Side-chain swaps in a minibinder against Niallia adenosylcobinamide kinase

The target is adenosylcobinamide kinase from Niallia, an enzyme of cobalamin biosynthesis. The site combines aromatic and aliphatic side chains on its strands with neighbouring glycine-containing loops.

Target sequence, possibly one domain of the protein: MHFITGGSLHGKKSWALTFAKEQGFVNGKVIRLFDAKKIDIESDKEQSTDFYIMEGLEWMIKHRLQEESLEQTIVYMKTFVEELLQWERIEKNRCVFLIGSDITKGIVPIDKEDRMWRDATGLIFQQIVKKADRVDVIWYGLNERLK

Starting minibinder, 79 residues: GITFRIYSDGPGFLLKAKEDGKEETARILSQAQLIQVLRFTIEQIKENEAYKGMRLFVNAGNASPEIERLAEEIYRLLQ

Predicted structure:
Amino acid sequence: MHFITGGSLHGKKSWALTFAKEQGFVNGKVIRLFDAKKIDIESDKEQSTDFYIMEGLEWMIKHRLQEESLEQTIVYMKTFVEELLQWERIEKNRCVFLIGSDITKGIVPIDKEDRMWRDATGLIFQQIVKKADRVDVIWYGLNERLK
Amino acid sequence: GITFRIYSDGPGFLLKAKEDGKEETARILSQAQLIQVLRFTIEQIKENEAYKGMRLFVNAGNASPEIERLAEEIYRLLQ
Repeated sequence: MHFITGGSLHGKKSWALTFAKEQGFVNGKVIRLFDAKKIDIESDKEQSTDFYIMEGLEWMIKHRLQEESLEQTIVYMKTFVEELLQWERIEKNRCVFLIGSDITKGIVPIDKEDRMWRDATGLIFQQIVKKADRVDVIWYGLNERLK
Repeated sequence: GITFRIYSDGPGFLLKAKEDGKEETARILSQAQLIQVLRFTIEQIKENEAYKGMRLFVNAGNASPEIERLAEEIYRLLQ
């Protein structure tokens, strides 16, 4: 699993797509997490998909927080990450590029909901960093490898 | 808005980036890294409303001809 973070509109998706191609991945899908209530990844050995770009992780977290508790959101996100890791283990040369924006930039939100969203995102990103094989931060089109 | 201010820093550069009232400074170690940032900026100006109102200031005597060309292209796109 390759976790990619950084500021909104810093080129995380474009960098991830370019990097995947450079690593030899050929058949990818882009999934927008902020539109999905539930994401299912099919296990299919005849399917040619060898990578996913999954973007908008912070928005998926926000949507979950609107419907359930912080604790329930953290459990859901842990399960989601484990399902992605399982998909990678089914075949050699699979990768999920998981993209989440750093939402701690700018003015600290006054709204309690936005503060909880920031805190939940930070906790969940820490869990993802522990499980990822590689972590990059994208800053105005430049990557910095952290793990 | 977005503002980039670029200065010389030895063989490299300092980039001061101001976005939505927050300012960050980063050291850019090479001409190639700055070229990558400027090419990214050109693409964002074409596709992203937040960049169409941006400002770019290049005050770096060590800037290569390619950096100067990319900066000129950005200035033209922002007119």

At the outset, the binder's strands lie against target W139 and Y140, while its first helix meets target H10, G11 and Y140 through L142. All structures and outcomes here come from computational prediction, and none is measured. Each variant is made from the working design, the best so far, and is compared with it. Swaps always refer to binder residues.

Variant 1. Q33I/F40L alters helix 1, where Q33 rests on target L142 and F40 covers target H10, G11, Y140 and G141. The variant scores below the starting design and is dropped. No reliable pose emerges. Leucine may be a poor substitute for a flat ring lying over glycine backbone, although Q33I could also contribute.

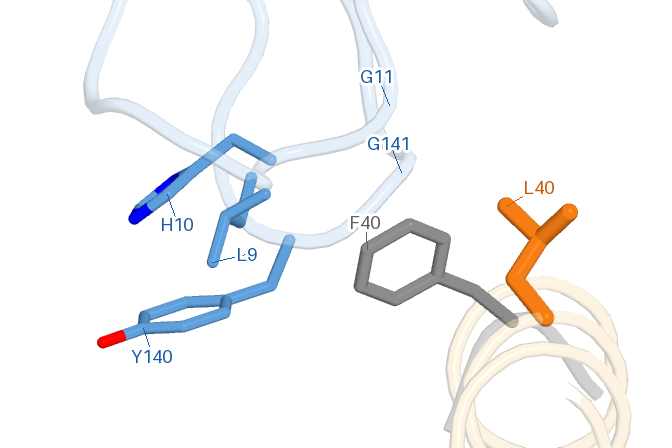
F40L overlaid on the earlier pose, with the old side chain gray, the new one orange, and target L9, H10, G11, Y140 and G141 blue. Here and below, any dashes link polar atoms that lie close in one sampled model; some don't hold up in repeat predictions, and the text doesn't count them.

Variant 2. A17F/F40T enlarges a strand 2 alanine touching target W139 and Y140, and shrinks F40 over the target's H10 and Y140 loops. The result is a poorer predicted binder and is set aside. Its placement is uncertain, but a new ring on the strand apparently cannot replace the one removed from the helix.

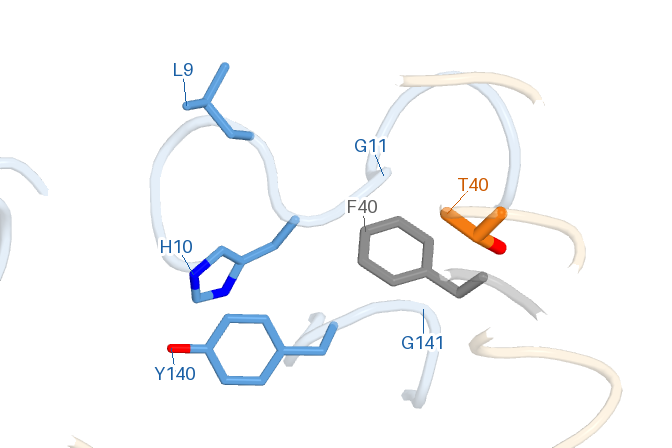
F40T beside target L9, H10, G11, Y140 and G141.

Variant 3. F40Y/Y51M adds a hydroxyl to the ring covering those same loops and replaces binder loop residue Y51, which grazes target L9 and Y140. It too scores below the starting design, which stays. The complex cannot be modelled with confidence. The hydroxyl may be hard to bury, or the Y51 ring may matter more than its light contact suggests.

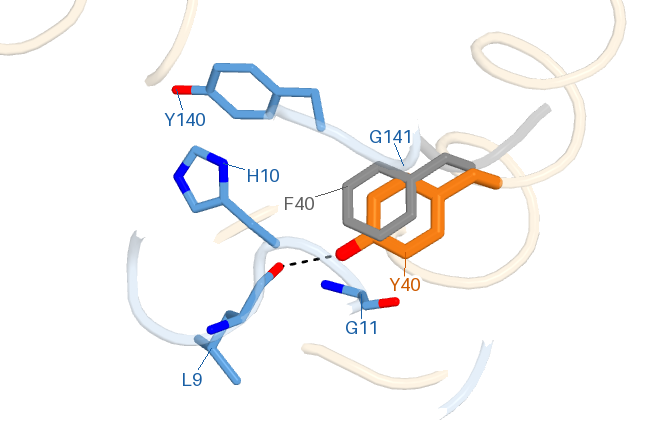
F40Y with target L9, H10, G11, Y140 and G141.

Variant 4. V37A/T41V changes two helix 1 residues: V37 lies against target L142, and T41 has no stable target contact. This is a better predicted binder and becomes the working design. A37 still meets target L142, and V41 makes no lasting contact. Binder Y51 gains a hydrogen bond to the backbone of target L9, while binder Q33 eases off target L142. A smaller residue at 37 may let the helix settle differently, or valine may improve the binder's internal packing.

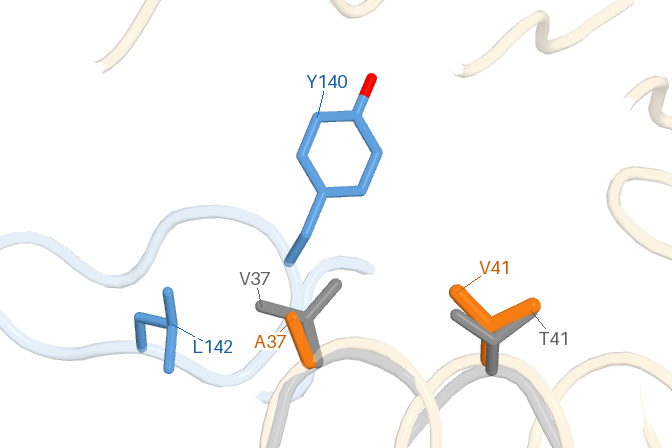
V37A/T41V with target Y140 and L142.

Variant 5. E24D/Q33I shortens loop residue E24, which forms a salt bridge with target K105 and both touches and hydrogen bonds to target W139. Binder Q33 only brushes target L142 at this stage. The variant scores far below the working design and is discarded. It has no dependable pose. Aspartate keeps the charge but may lack the reach, and Q33I, also present in variant 1, could be responsible instead.

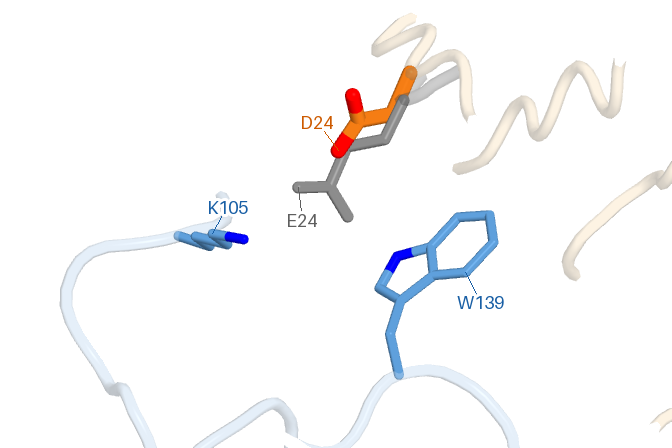
E24D overlaid on the earlier pose, with target K105 and W139.

Variant 6. V41T/Y51W restores threonine at a position without steady contact and replaces Y51, which leans on target Y140 and hydrogen bonds to the target L9 backbone. A much poorer predicted binder results, and neither swap is kept. The binding geometry is unresolved. Tryptophan lacks the tyrosine hydroxyl, but undoing part of variant 4 may also be costly.

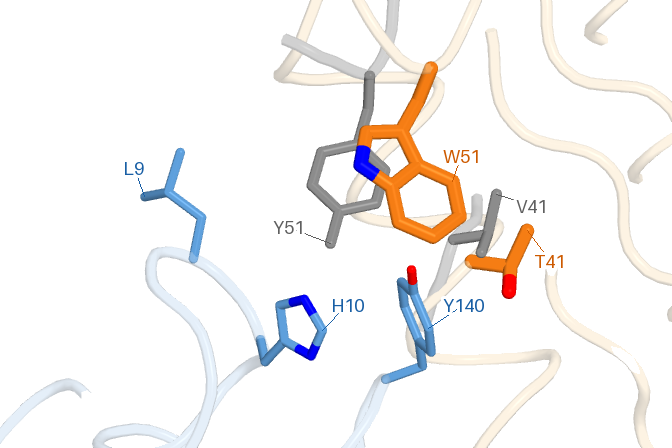
V41T/Y51W with target L9, H10 and Y140.

Variant 7. F40W/N48F enlarges both F40, over the target's H10 and Y140 loops, and loop residue N48, which skims target L9. The pair scores far below the working design and is dropped. No trustworthy complex is predicted. Either added bulk could plausibly crowd the target loops.

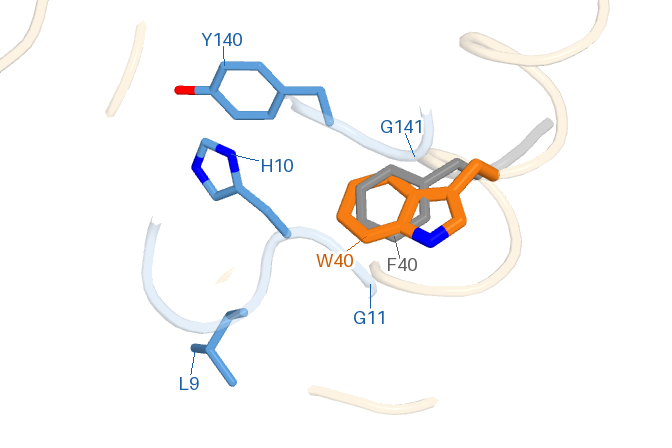
F40W overlaid on the earlier pose, with target L9, H10, G11, Y140 and G141.

Variant 8. K22Q/F40N puts amides in place of loop residue K22, which touches target G106, and F40, which spans the target's H10 and Y140 loops. It is a far poorer predicted binder and is not retained. Its pose is uncertain. Losing the nonpolar ring is a likely cause, though the lysine charge disappears too.

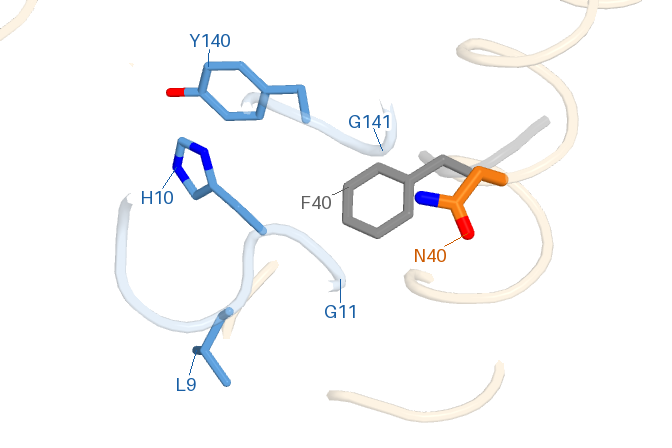
F40N overlaid on the earlier pose, with target L9, H10, G11, Y140 and G141.

Variant 9. L15W/Y75R changes L15, on strand 2 against target W139, and Y75, on helix 2 without steady target contact. The variant scores above the working design and replaces it. W15 still meets target W139. Binder T25 gains a hydrogen bond to that tryptophan, binder R27 settles against it, and binder L29 reaches target L142. Meanwhile, binder E24 releases target W139 and binder K22 leaves target G106. Greater use of strand 3 may explain the gain, but neither swap is isolated.

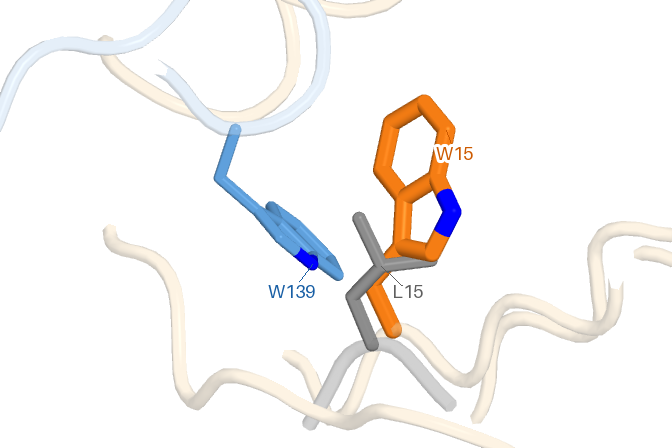
L15W beside target W139.

Variant 10. A17V/M54L adds branching at A17, which touches target Y140, and alters loop residue M54, which has no persistent target contact. This scores far below the working design and is set aside. The binder cannot be placed reliably. Together with variant 2, the result suggests little spare room at position 17, although both include a second swap.

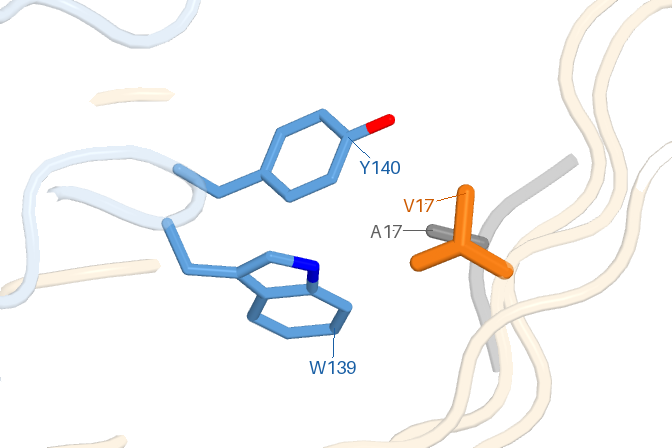
A17V beside target W139 and Y140.

Variant 11. G12K/W15L replaces a strand 2 glycine lacking steady target contact and returns W15, against target W139, to leucine. The outcome is a far better predicted binder, and both swaps are carried forward. L15 keeps that contact, binder K22 regains target G106, and binder Y51 rests on target Y140. K12 has no stable partner on the target. Only G12K/Y75R separates this design from variant 4, so the advance over that variant does not require W15. Direct contacts do not explain it, though added positive charge or a steadier strand might.

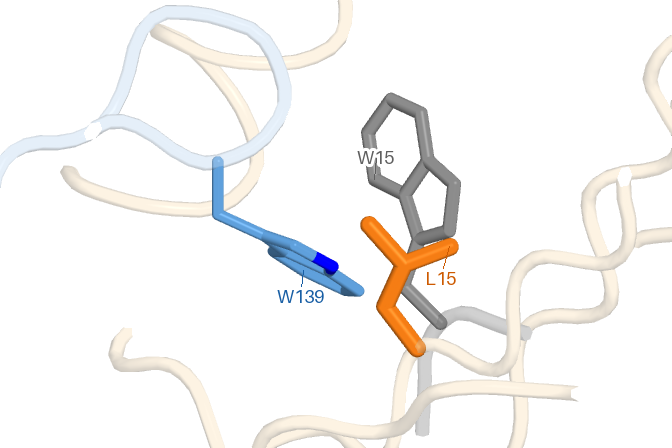
W15L beside target W139.

Variant 12. E19L/F40N replaces strand 2 residue E19, which hydrogen bonds to target H10 and Y140, and F40, which covers those residues and their adjacent glycines. It scores far below the working design and is discarded. L19 touches target L9 instead, and N40 keeps only target Y140 and G141. Binder Q44 gains a hydrogen bond to target S14, while binder Y51 shifts its packing from target Y140 to L9. Losing both interactions with target H10 probably outweighs the new contacts.

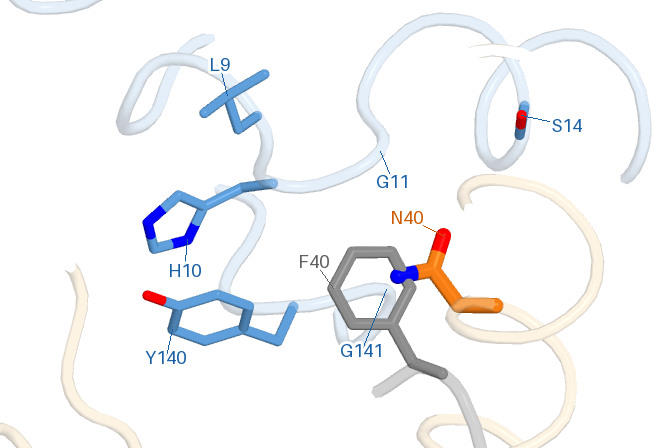
F40N with target L9, H10, G11, S14, Y140 and G141.

Variant 13. E23P/L29I changes a loop glutamate that grazes target G106 and a strand 3 leucine on target L142. The variant scores about level with the working design, which is retained. Both new residues keep their predecessors' contacts, though binder K22 loses target G106. This part of the hydrophobic patch appears to accept either branched isomer.

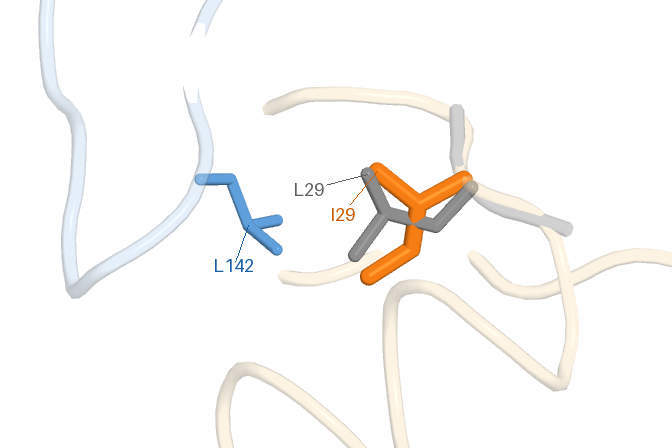
L29I beside target L142.

Variant 14. A26S/R39E adds a hydroxyl to strand 3 residue A26, now only brushing target W139, and reverses the charge of helix 1 residue R39, which lacks steady target contact. Predicted binding is essentially unchanged, and the swaps are not adopted. Contacts also stay the same, suggesting that both positions are peripheral. Tolerance of R39E argues against net positive charge alone explaining the earlier gains.

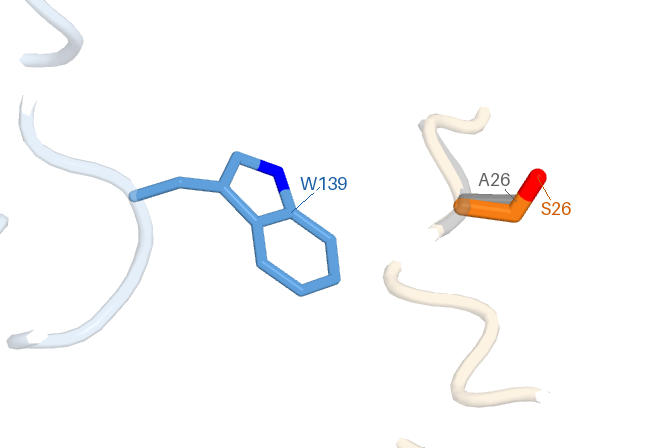
A26S beside target W139.

Variant 15. T25E/Y51W alters T25, which touches and hydrogen bonds to target W139, and Y51, which links the target L9 backbone with target Y140. This is a poorer predicted binder and is dropped. E25 preserves the threonine's interactions and adds a salt bridge to target K105. W51 stays on target Y140 but loses the backbone hydrogen bond. As variant 6 also suggests, the tyrosine hydroxyl may be valuable, here perhaps more so than the new ion pair.

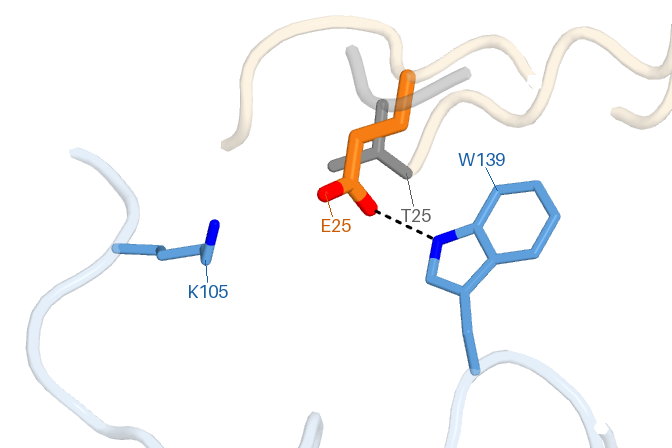
T25E with target K105 and W139.

Variant 16. F40V/N48T puts beta-branched residues in place of F40, across the target's H10 and Y140 loops, and N48, lightly touching target L9. It scores below the working design, which stands. T48 remains marginal, while V40 holds target Y140 and G141 but misses H10 and G11. Binder Y51 and K22 also lose their packing. Valine seems too short to bridge both loops.

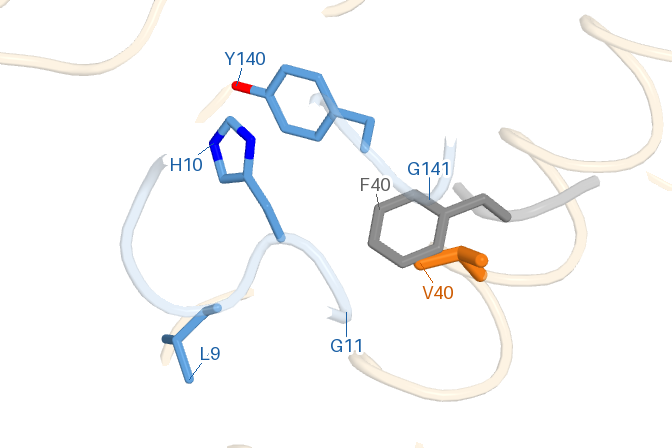
F40V with target L9, H10, G11, Y140 and G141.

Variant 17. F4H/E19N changes F4, on strand 1 against target Y140, and E19, hydrogen bonded to target H10 and Y140. The variant is a much poorer predicted binder and is not kept. H4 retains the packing and adds a hydrogen bond to target Y140, but N19 makes no lasting contact. Loss of the carboxylate, shared with variant 12, is the likelier cause.

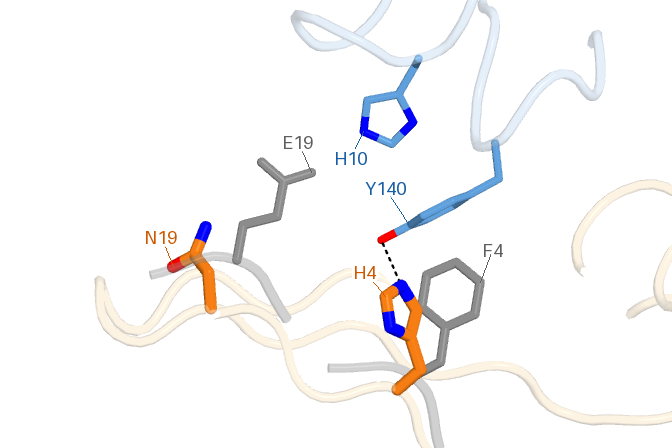
F4H/E19N with target H10 and Y140.

Variant 18. E19D/Q36H shortens the glutamate bonded to target H10 and Y140 and replaces helix 1 residue Q36, which touches target L142 and hydrogen bonds to the target G141 backbone. It scores about the same as the working design, which remains in place. H36 reproduces both glutamine interactions, whereas D19 merely grazes target Y140. Compared with leucine and asparagine, aspartate suggests that negative charge at 19 may matter more than the exact hydrogen bonds, unless H36 offsets a loss.

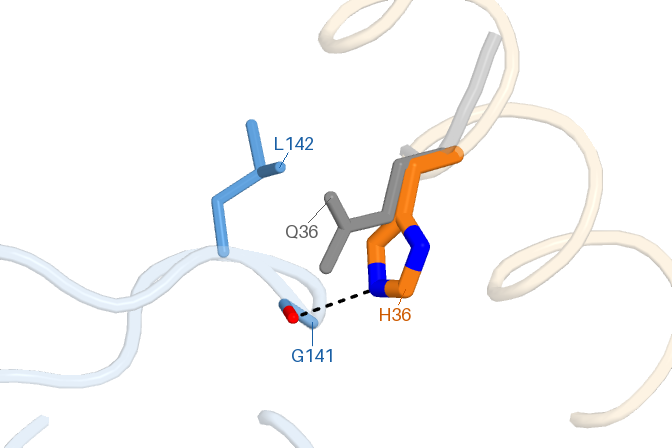
Q36H beside target G141 and L142.

The best design overall is variant 11, which carries G12K/V37A/T41V/Y75R relative to the start. It is a far better predicted binder than the starting design, and its interface is modelled with confidence.

Final sequence: GITFRIYSDGPKFLLKAKEDGKEETARILSQAQLIQALRFVIEQIKENEAYKGMRLFVNAGNASPEIERLAEEIRRLLQ

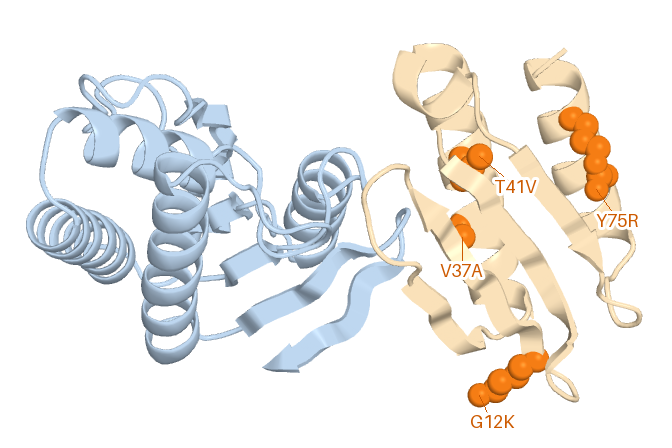
The final complex, with the target pale blue, the binder pale orange, and the side chains that differ from the start as orange spheres.

The predictions favor a binder that surrounds target W139 through L142 while also reaching the target's L9 to G11 loop. Phenylalanine at binder position 40 bridges these regions, supported by an acidic residue at 19 and a tyrosine at 51 that hydrogen bonds to the target backbone. Binder F4, L15, a small A17, T25 and R27 enclose the target's aromatic pair, with R27 also forming a salt bridge to target E144. Around target L142, the models accept binder leucine or isoleucine at 29, glutamine at 33, alanine at 37, and glutamine or histidine at 36 to bond with the target G141 backbone. Binder K12, V41 and R75 accompany the gains without steady target contacts.

Because every swap comes paired, preferences at single positions remain inferences. Within that limit, the predictions disfavor replacing binder F40 or Y51, enlarging A17 or removing the charge at 19, even when a new polar contact appears elsewhere.